Mutating an antibody Fv against a CBS domain-containing protein

The surface that this antibody covered was made mostly of loops, bordered by short stretches of strand and helix. It belonged to a CBS domain-containing protein from Actinomycetota, and the sequence used may represent a single domain of that protein. All the structures and effects on binding described here came from calculation, with no measurement behind them.

Target sequence: MQVRNGMSSVVLTVGPDHTLRDAARQMTNRRVGAAVVLDPDGAGPAIITERDLLLSLAAGEDPDAERVGRHLTSDVVYAAPNWSLEEAAAAMVRGQFRHLIVIDGGSVCGLLSMRDIVRCWTEDGSICDVPEGARFLRTA

Starting Fv: VH: QVQLQESGPGLVAPSQSLSITCTVSGFPVEFYAVNWVRQPPGKGLEWLGMINWAGDTYYNSALKSRLSISKDNSKSQVFLKMNSLHTDDTARYYCARASHYGMAYWGQGTTVTVSS VL: DIVLTQSPASLSASVGETVTITCRASGNIKYRLAWYQQKQGKSPQLLVYYADVLEDGVPSRFSGSGSGTQYSLKINSLQPDDFGSYYCQHLYKGRSTFGGGTKLEIK

Backbone model:
């Protein structure tokens, strides 16, 4: 099974100058845990997640003053739509992240989460090829 | 582990062309931007150009008539070509992988001397 | 194109002092500024990006600040390992510009 089979092709996008409150509102309205950050002045697509919002809140920051661009990591991991779900899962475990931006032909075409991978494997029957050392949540 | 390594000619005569290869490992080059930066002896950093994840190229406007950047994703290589060399092009040449709003990973650089 | 003017061009300081290096942009760069350290004979190392976000592994005695056209790098309690050259950088629409650099020397 490939990344394209499990990814969400309708992706919430935000800009780096959006506030964290705006990002949180949009993620909540769309019921998603992450948004792709598009900055035409940047090196490529980035991601902001619920965890990033939580970290800002824990630090006591004002969500109406904080900008999305200040809460991006220096690294981003991309996947191709034709990668196997096993490759994607291994990358997430190795890099300790839960989302991959899917790029095809130089454009963002989707977003894949660890939850998406688990959903694909459980709906398809059994999980036989879980990467060595990978741990998934066993309860919903 | 992200690594970049430059390989170039060392010594080149004026009016000739320079070709430098950046070989990368630890990441799929097709999904990242790679920059070229040079530093003349005893001087500051000068940005030369960049090739982004989509294959688009951007160049220092003062140098763009002489520069060409390309890549081979299957070989994990990025190429810099500079034509019509002058002695002022003597420098250490670096490739660097972009991250958001910066360049987190640099090669060790390769020295190119342009001399008769 | 944006021009970045760093000041001072050189600075002498003692271990334990606090120093500030400034980078002035010719136009509003909206926090899109990075700071690098370069020790003699070595490749540059990213310290700060997006004006004030510290790169992983960089000591917290380094901090960036600024907005609009005025940005600063502050180094608290200088250590012997902090001496070298410092550069600011702006990235805009795939293009990049470096400041002229600041050489920080031990007094």
């Amino acid at each position: 099974m490939q990344v394209r089979n499990g990814m969400s092709s309708v992706v919430l996008t935000v800009g780096p100058d959006h506030t964290l409150r705006d990002a949180a509102r949009q993620m909540t309205n769309r019921r998603v845990g992450a948004a792709v950050v598009l900055d035409p002045d940047g090196a490529g697509p980035a991601i902001i997640t619920e965890r990033d919002l939580l970290l800002s809140l824990a630090a006591g920051e004002d969500p109406d003053a904080e900008r999305v661009g200040r809460h991006l990591t220096s690294d981003v991991v991309y996947a191709a739509p034709n990668w196997s779900l096993e490759e994607a899962a291994a990358a997430m475990v190795r890099g300790q992240f839960r989302h991959l931006i899917v790029i095809d032909g130089g454009s963002v075409c989707g977003l894949l989460s660890m939850r998406d991978i688990v959903r694909c494997w459980t709906e398809d029957g059994s999980i036989c090829d879980v990467p060595e050392g990978a741990r998934f949540l066993r309860t919903a | 582990q992200v690594q970049l390594q430059e390989s170039g000619p060392g010594l080149v005569a004026p009016s000739q062309s320079l070709s430098i290869t950046c070989t990368v490992s630890g990441f799929p080059v097709e999904f990242y931007a790679v920059n070229w930066v040079r530093q003349p002896p005893g001087k500051g950093l000068e940005w030369l150009g960049m090739i982004n994840w989509a294959g688009d190229t951007y160049y220092n406007s003062a140098l763009k008539s002489r520069l060409s950047i390309s890549k081979d994703n299957s070989k994990s290589q990025v190429f810099l070509k500079m034509n019509s060399l002058h002695t002022d092009d003597t420098a250490r040449y670096y490739c660097a992988r972009a991250s958001h709003y910066g360049m987190a990973y640099w090669g060790q650089g390769t020295t190119v001397t342009v001399s008769s | 194109d944006i021009v970045l003017t760093q000041s001072p061009a050189s600075l002498s300081a003692s271990v334990g002092e606090t120093v500030t290096i400034t980078c002035r942009a010719s136009g509003n760069i909206k926090y899109r500024l990075a700071w690098y350290q370069q020790k003699q004979g070595k490749s540059p190392q990213l310290l700060v990006y997006y004006a004030d976000v510290l790169e992983d592994g960089v000591p917290s005695r380094f901090s960036g600040s600024g907005s609009g056209t005025q940005y600063s790098l502050k180094i608290n309690s200088l250590q012997p390992d902090d001496f070298g050259s410092y550069y600011c950088q702006h990235l805009y629409k795939g293009r990049s510009t470096f400041g002229g650099g600041t050489k920080l020397e031990i007094k």

Residues are numbered sequentially along each chain, without an antibody numbering scheme. The prefixes H: and L: mark the binder's heavy and light chains, and residues without a prefix belong to the target.

In the starting model, the light chain faced the aspartates D17, D39 and D41 and the helical residue R70. The heavy chain lay against less polar ground, including P45, L72, Y78 and I103. Each round mutated the running best, initially this Fv, and was judged against it.

Round 1 tested H:Y101G in CDR-H3, where the tyrosine rested against P16 and D39 and hydrogen-bonded to D39. The predicted effect was neutral for binding, and the starting design was retained. Glycine hardly reached D39, but L:Y50 picked up a contact with P16 and a hydrogen bond to D39 while giving up its packing against R70. This neighbor may have compensated for the missing ring.

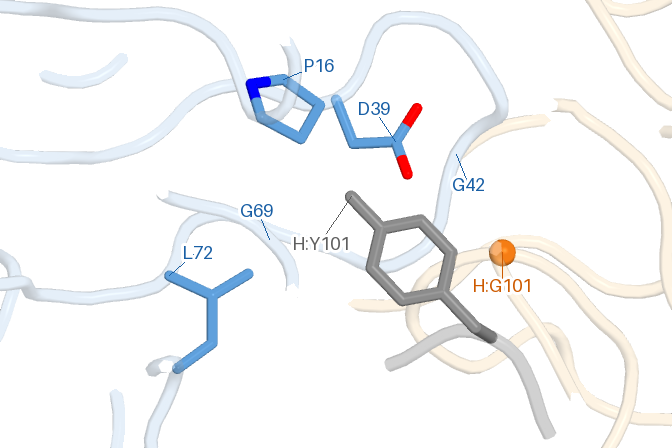
H:Y101G near P16, D39 and L72, with the old side chain in gray, the new one in orange and target residues in blue. In every panel, a dashed line is a polar contact in that particular model; the text counts only contacts that most of the models share.

Round 2 combined H:Y32I, L:R32A and L:V53I. H:Y32 in CDR-H1 had no persistent contact with the target, L:R32 in CDR-L1 formed salt bridges with D17, D39 and D41, and L:V53 in CDR-L2 lay against R70. This variant was predicted to bind far worse and was discarded. It could not be placed reliably on the target, so no new contacts could be read. Removing a positive charge from the aspartate cluster was the most obvious suspect, although three simultaneous mutations could not establish that.

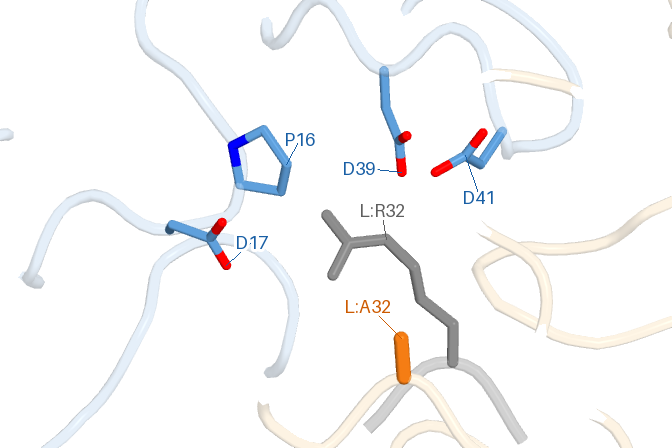
L:R32A with P16, D17, D39 and D41.

Round 3 brought together H:Y32Q, L:D52R and L:Y92F. H:Y32 lacked a stable partner, L:D52 in CDR-L2 formed a salt bridge with R70, and L:Y92 in CDR-L3 only grazed D41. Introduced into this binder, the set was a large predicted setback and was dropped. Again the binding geometry was uncertain. An arginine facing R70 would replace attraction with repulsion, a plausible cause, but the two tyrosine mutations could also have contributed.

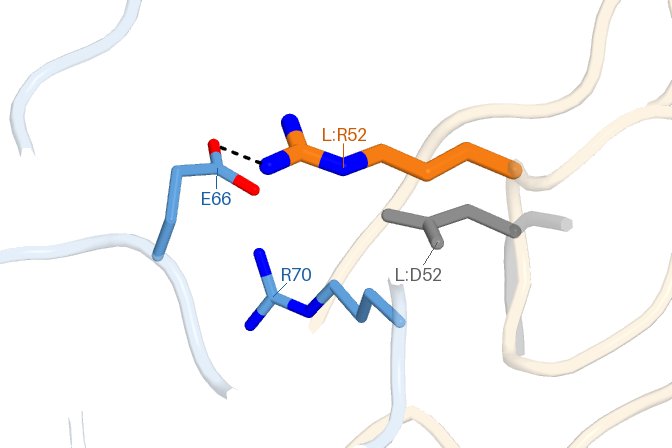
L:D52R with E66 and R70.

Round 4 made the single mutation L:R32N, replacing the arginine that paired with D17, D39 and D41. It appeared to hurt predicted binding severely, and the arginine stayed. No dependable model of the complex emerged. Asparagine can form hydrogen bonds, but it is short and uncharged, whereas arginine can reach several carboxylates and offset their charge. Because this mutation stood alone, it pointed directly to the importance of L:R32 and suggested that losing the arginine could have been enough to explain round 2.

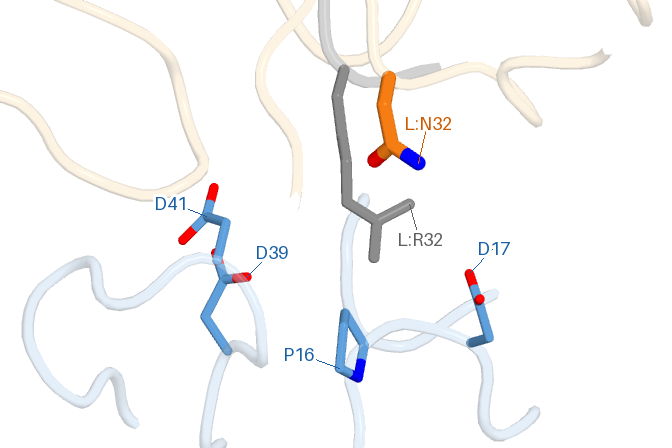
L:R32N with P16, D17, D39 and D41.

Round 5 introduced H:P28F in CDR-H1, at a proline that made no lasting contact with the target. The substitution greatly enhanced predicted affinity, and the variant became the running best. The phenylalanine settled against W83, and nearby H:F31, which had started out against Y78 and I103, gained a contact with A79. The likely benefit was an extension of the hydrophobic interface onto the broad face of a tryptophan. Releasing the backbone restriction of proline may also have helped the loop fit.

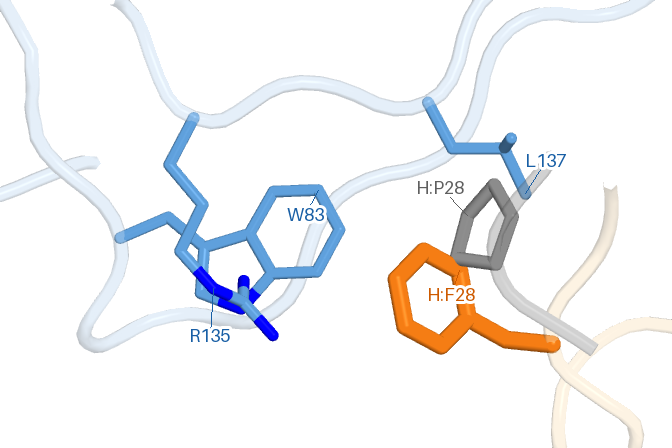
H:P28F with W83, R135 and L137.

Round 6 tested H:Y32L, H:A98T and L:D52N together. In the running best, H:Y32 now leaned on Y78, H:A98 in CDR-H3 touched A43, and L:D52 retained its salt bridge with R70. The modelled interface bound worse, so none of the three was kept. Leucine failed to hold the Y78 contact, threonine still met A43, and asparagine only brushed R70. Either the lost aromatic packing or the weakened link to R70 could have mattered, and a cost from the bulkier threonine could not be excluded.

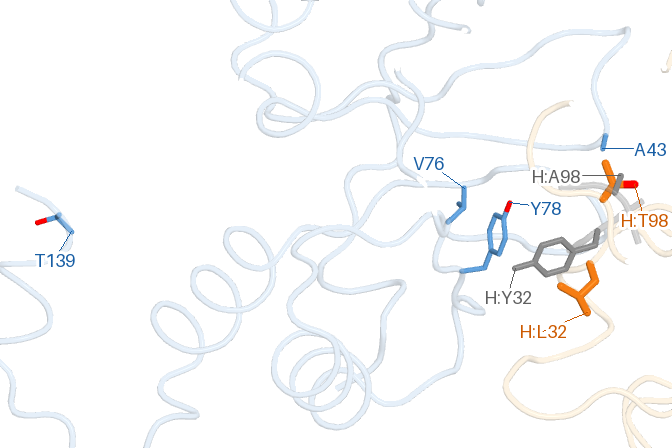
H:Y32L and H:A98T with A43, V76 and Y78.

Round 7 examined H:W53F in CDR-H2, where tryptophan covered G44, P45, G106 and S107. This was a neutral change for predicted binding, and the running best stood. Phenylalanine kept G44, P45 and G106 and exchanged S107 for I103. The site apparently accepted a smaller nonpolar group, with no special need for the indole ring.

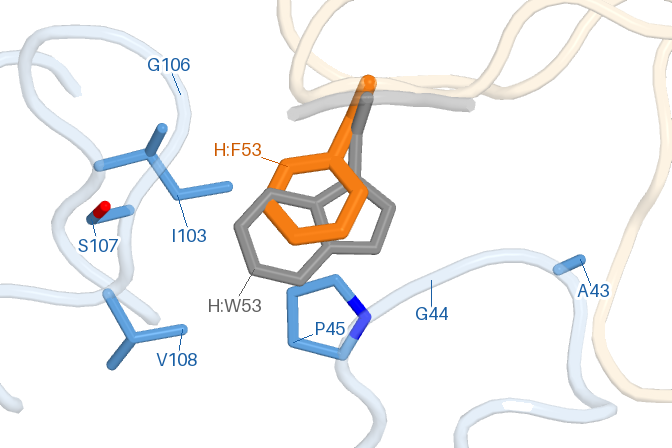
H:W53F with G44, P45, I103, G106 and S107.

Round 8 combined H:A33F, H:H100K and L:D52S. H:A33 in CDR-H1 touched A43, and L:D52 was paired with R70. H:H100 in CDR-H3 lay against L72 and S74, hydrogen-bonded to the backbone of T73, and shared a backbone-to-backbone hydrogen bond with A43. Together the mutations were predicted to help binding, and all three passed into the new running best.

The phenylalanine covered G44 as well as A43. Lysine preserved the A43 bond and the L72 contact while hydrogen-bonding to the backbone of both T73 and S74, and serine replaced the R70 salt bridge with a hydrogen bond. Elsewhere, H:Y101 and L:Y50 gained packing against P16, and L:L91 against A43. Lysine suits such a site in principle, since its hydrocarbon stem can lie along a leucine while its amino group reaches backbone carbonyls. No single mutation could be credited, but a negative charge opposite R70 was evidently not essential.

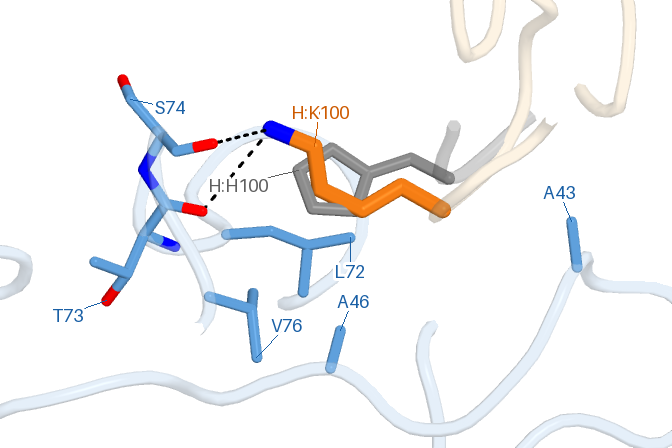
H:H100K with A43, L72, T73 and S74.

Round 9 tested H:Y101D. The tyrosine at this stage contacted P16, D39, G42 and L72 and hydrogen-bonded to D39. The substitution sharply reduced predicted affinity and was rejected, with the binder's position on the target left unresolved. Since glycine had been tolerated here in the starting design, loss of the ring was an insufficient explanation. More probably, the new carboxylate was repelled by D39 and the acidic residues around it.

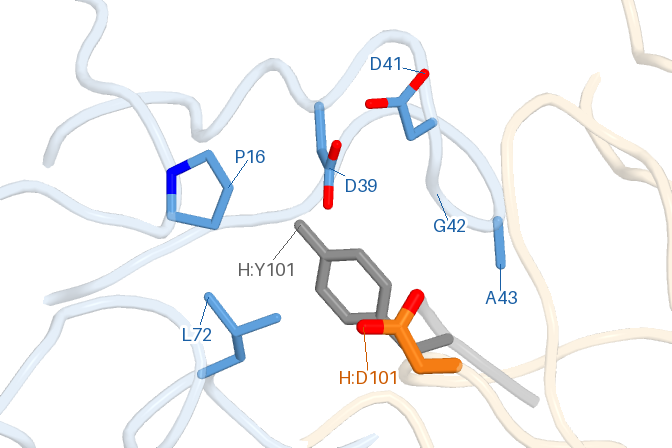
H:Y101D with P16, D39, D41 and L72.

Round 10 made L:Y50Q in CDR-L2. This tyrosine packed against P16, G69 and R70 and formed hydrogen bonds with D17 and the backbone of P16. The computed effect was strongly unfavorable for binding, and the tyrosine remained. The variant gave no trustworthy arrangement of the complex. Glutamine offers hydrogen-bonding groups, but it probably could not replace a rigid ring that spanned loop and helix while holding a hydroxyl toward D17.

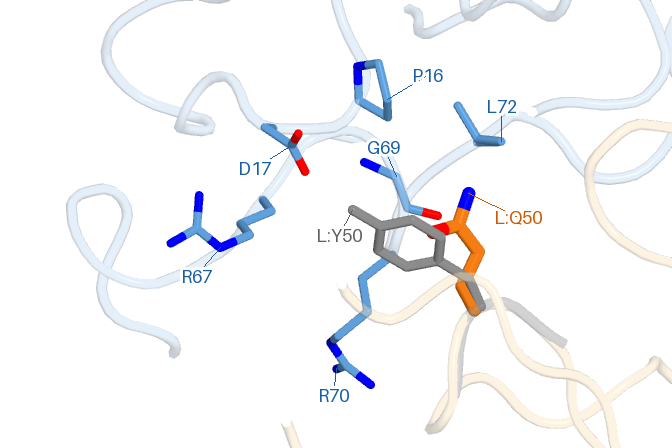
L:Y50Q, overlaid on the earlier design's pose, with P16, D17, G69 and R70.

Round 11 tried L:D56N, also in CDR-L2, at an aspartate that made only glancing contact with S74. The variant was predicted to bind no differently and was not adopted. Asparagine skimmed S74 in the same way, suggesting that charge mattered little at this edge of the interface.

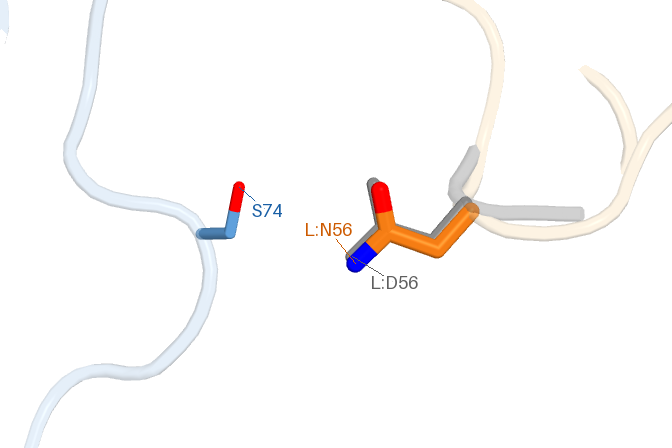
L:D56N with S74.

Round 12 introduced H:W53L, replacing a tryptophan that now lay over P45, I103, G106 and S107. The mutation was a predicted improvement for binding and was carried forward. Leucine kept P45, I103 and G106 and let go of S107. It gained no new partner, so the contacts alone did not explain the result. A compact, branched side chain may have fitted more easily than either ring, although phenylalanine had been tested before the mutations of round 8.

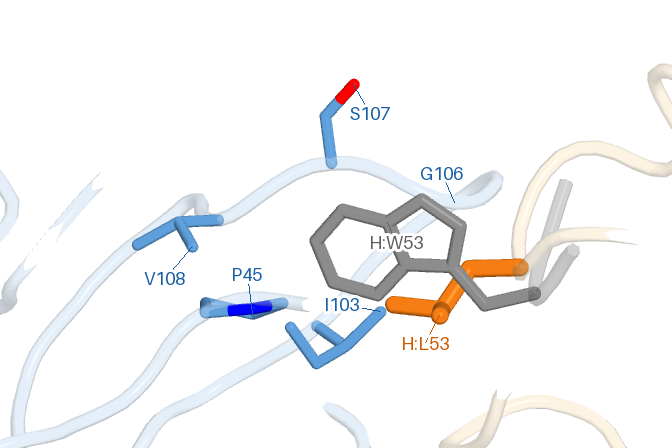
H:W53L with P45, I103, G106 and S107.

Round 13 combined H:F33L, L:Y50H and L:K93T. H:F33 covered A43 and G44, L:Y50 packed against P16, G69 and R70 while hydrogen-bonding to D17, and L:K93 in CDR-L3 bonded to D41 through its backbone. The combination appeared to hurt binding in the prediction and was set aside. Leucine reached only A43, and histidine only G69. Threonine hydrogen-bonded to the backbone of P40 and G42 in place of D41, and L:L91 lost A43. In light of round 10, the tyrosine's lost contacts were a likely contributor, but the three effects could not be separated.

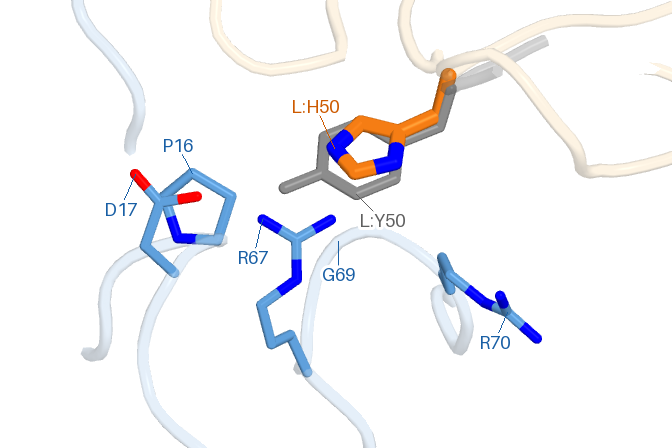
L:Y50H with P16, D17, G69 and R70.

Round 14 tested L:Y50T alone, at the tyrosine linking P16 and D17 to G69 and R70. Predicted affinity fell steeply, leaving the running best unchanged. Threonine made just a backbone hydrogen bond to R70. L:Y31 stepped in, packing against R70 and hydrogen-bonding to D17 and the P16 backbone, yet this did not rescue the variant. The results with glutamine, histidine and threonine were all consistent with a need for tyrosine's size and reach at this particular position.

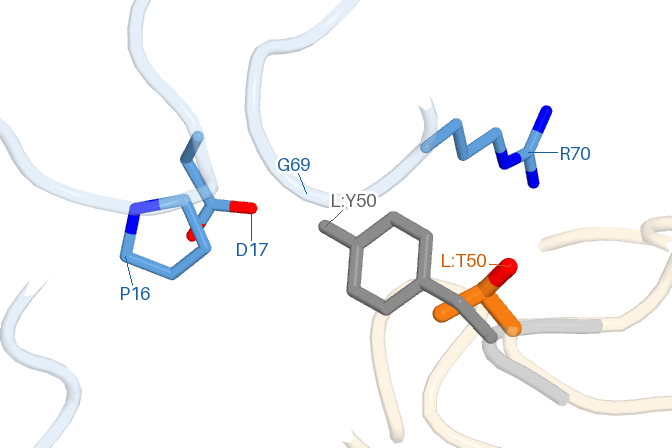
L:Y50T with P16, D17, G69 and R70.

Round 15 made H:L53R, where leucine sat against P45, I103 and G106. The modelled effect was unfavorable for binding, and leucine was retained. Arginine kept P45 and G106 and added a hydrogen bond to the G106 backbone, but lost I103. That bond probably did not repay the cost of drawing a charge out of water onto a largely nonpolar patch, where tryptophan, phenylalanine and leucine had all been better suited.

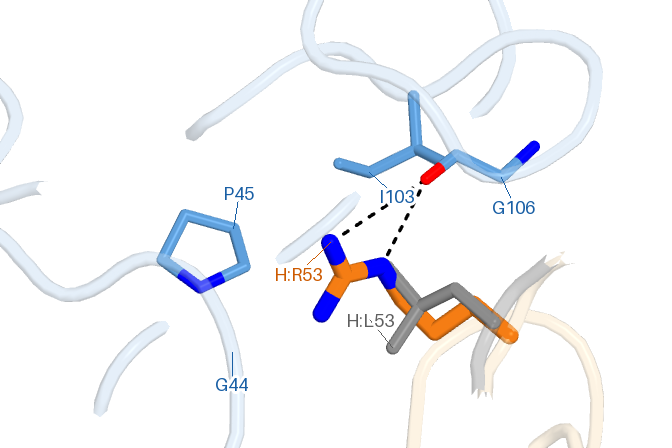
H:L53R with G44, P45, I103 and G106.

Round 16 examined H:F33V, at the phenylalanine covering A43 and G44. The variant was predicted to bind about as well as the running best and did not replace it. Valine touched only A43, so the G44 contact seemed dispensable. This also made it less likely that the ring at H:33 had driven the gain in round 8, or that its removal had caused the loss in round 13.

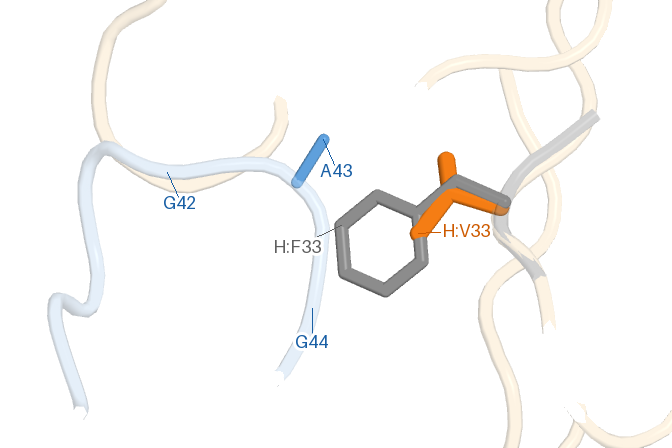
H:F33V with G42, A43 and G44.

The best design overall was the one from round 12, carrying H:P28F, H:A33F, H:W53L, H:H100K and L:D52S. Its interface was modelled with confidence, and it was predicted to bind far better than the starting Fv.

Final Fv: VH: QVQLQESGPGLVAPSQSLSITCTVSGFFVEFYFVNWVRQPPGKGLEWLGMINLAGDTYYNSALKSRLSISKDNSKSQVFLKMNSLHTDDTARYYCARASKYGMAYWGQGTTVTVSS VL: DIVLTQSPASLSASVGETVTITCRASGNIKYRLAWYQQKQGKSPQLLVYYASVLEDGVPSRFSGSGSGTQYSLKINSLQPDDFGSYYCQHLYKGRSTFGGGTKLEIK

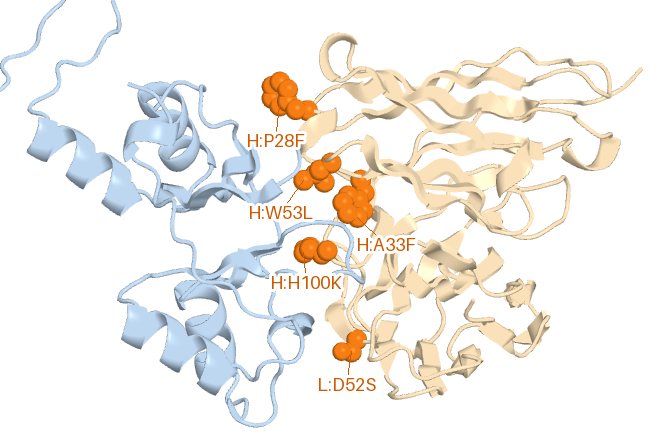
The whole final complex, with the target in pale blue, the binder in pale orange and side chains that differ from the start as orange spheres.

Against this target, the predictions favored an arginine at L:32 to engage D17, D39 and D41, and a tyrosine at L:50 to span P16, D17, G69 and R70. On the heavy chain, they favored phenylalanine at H:28 against W83 and a compact hydrophobic residue at H:53 against P45, I103 and G106. H:F31 and H:Y32 extended the aromatic packing around Y78, although neither was tested alone. Lysine at H:100, reaching the T73 and S74 backbone, and serine at L:52, bonding to R70, were supported only as part of a combination. H:33 accepted valine as readily as phenylalanine, and L:56 was indifferent to losing its charge.

The predictions argued against removing the charge at L:32, shrinking L:50, placing an acid at H:101 beside D39, or putting arginine on the nonpolar patch at H:53. Less certainly, they also argued against a positive charge at L:52 opposite R70.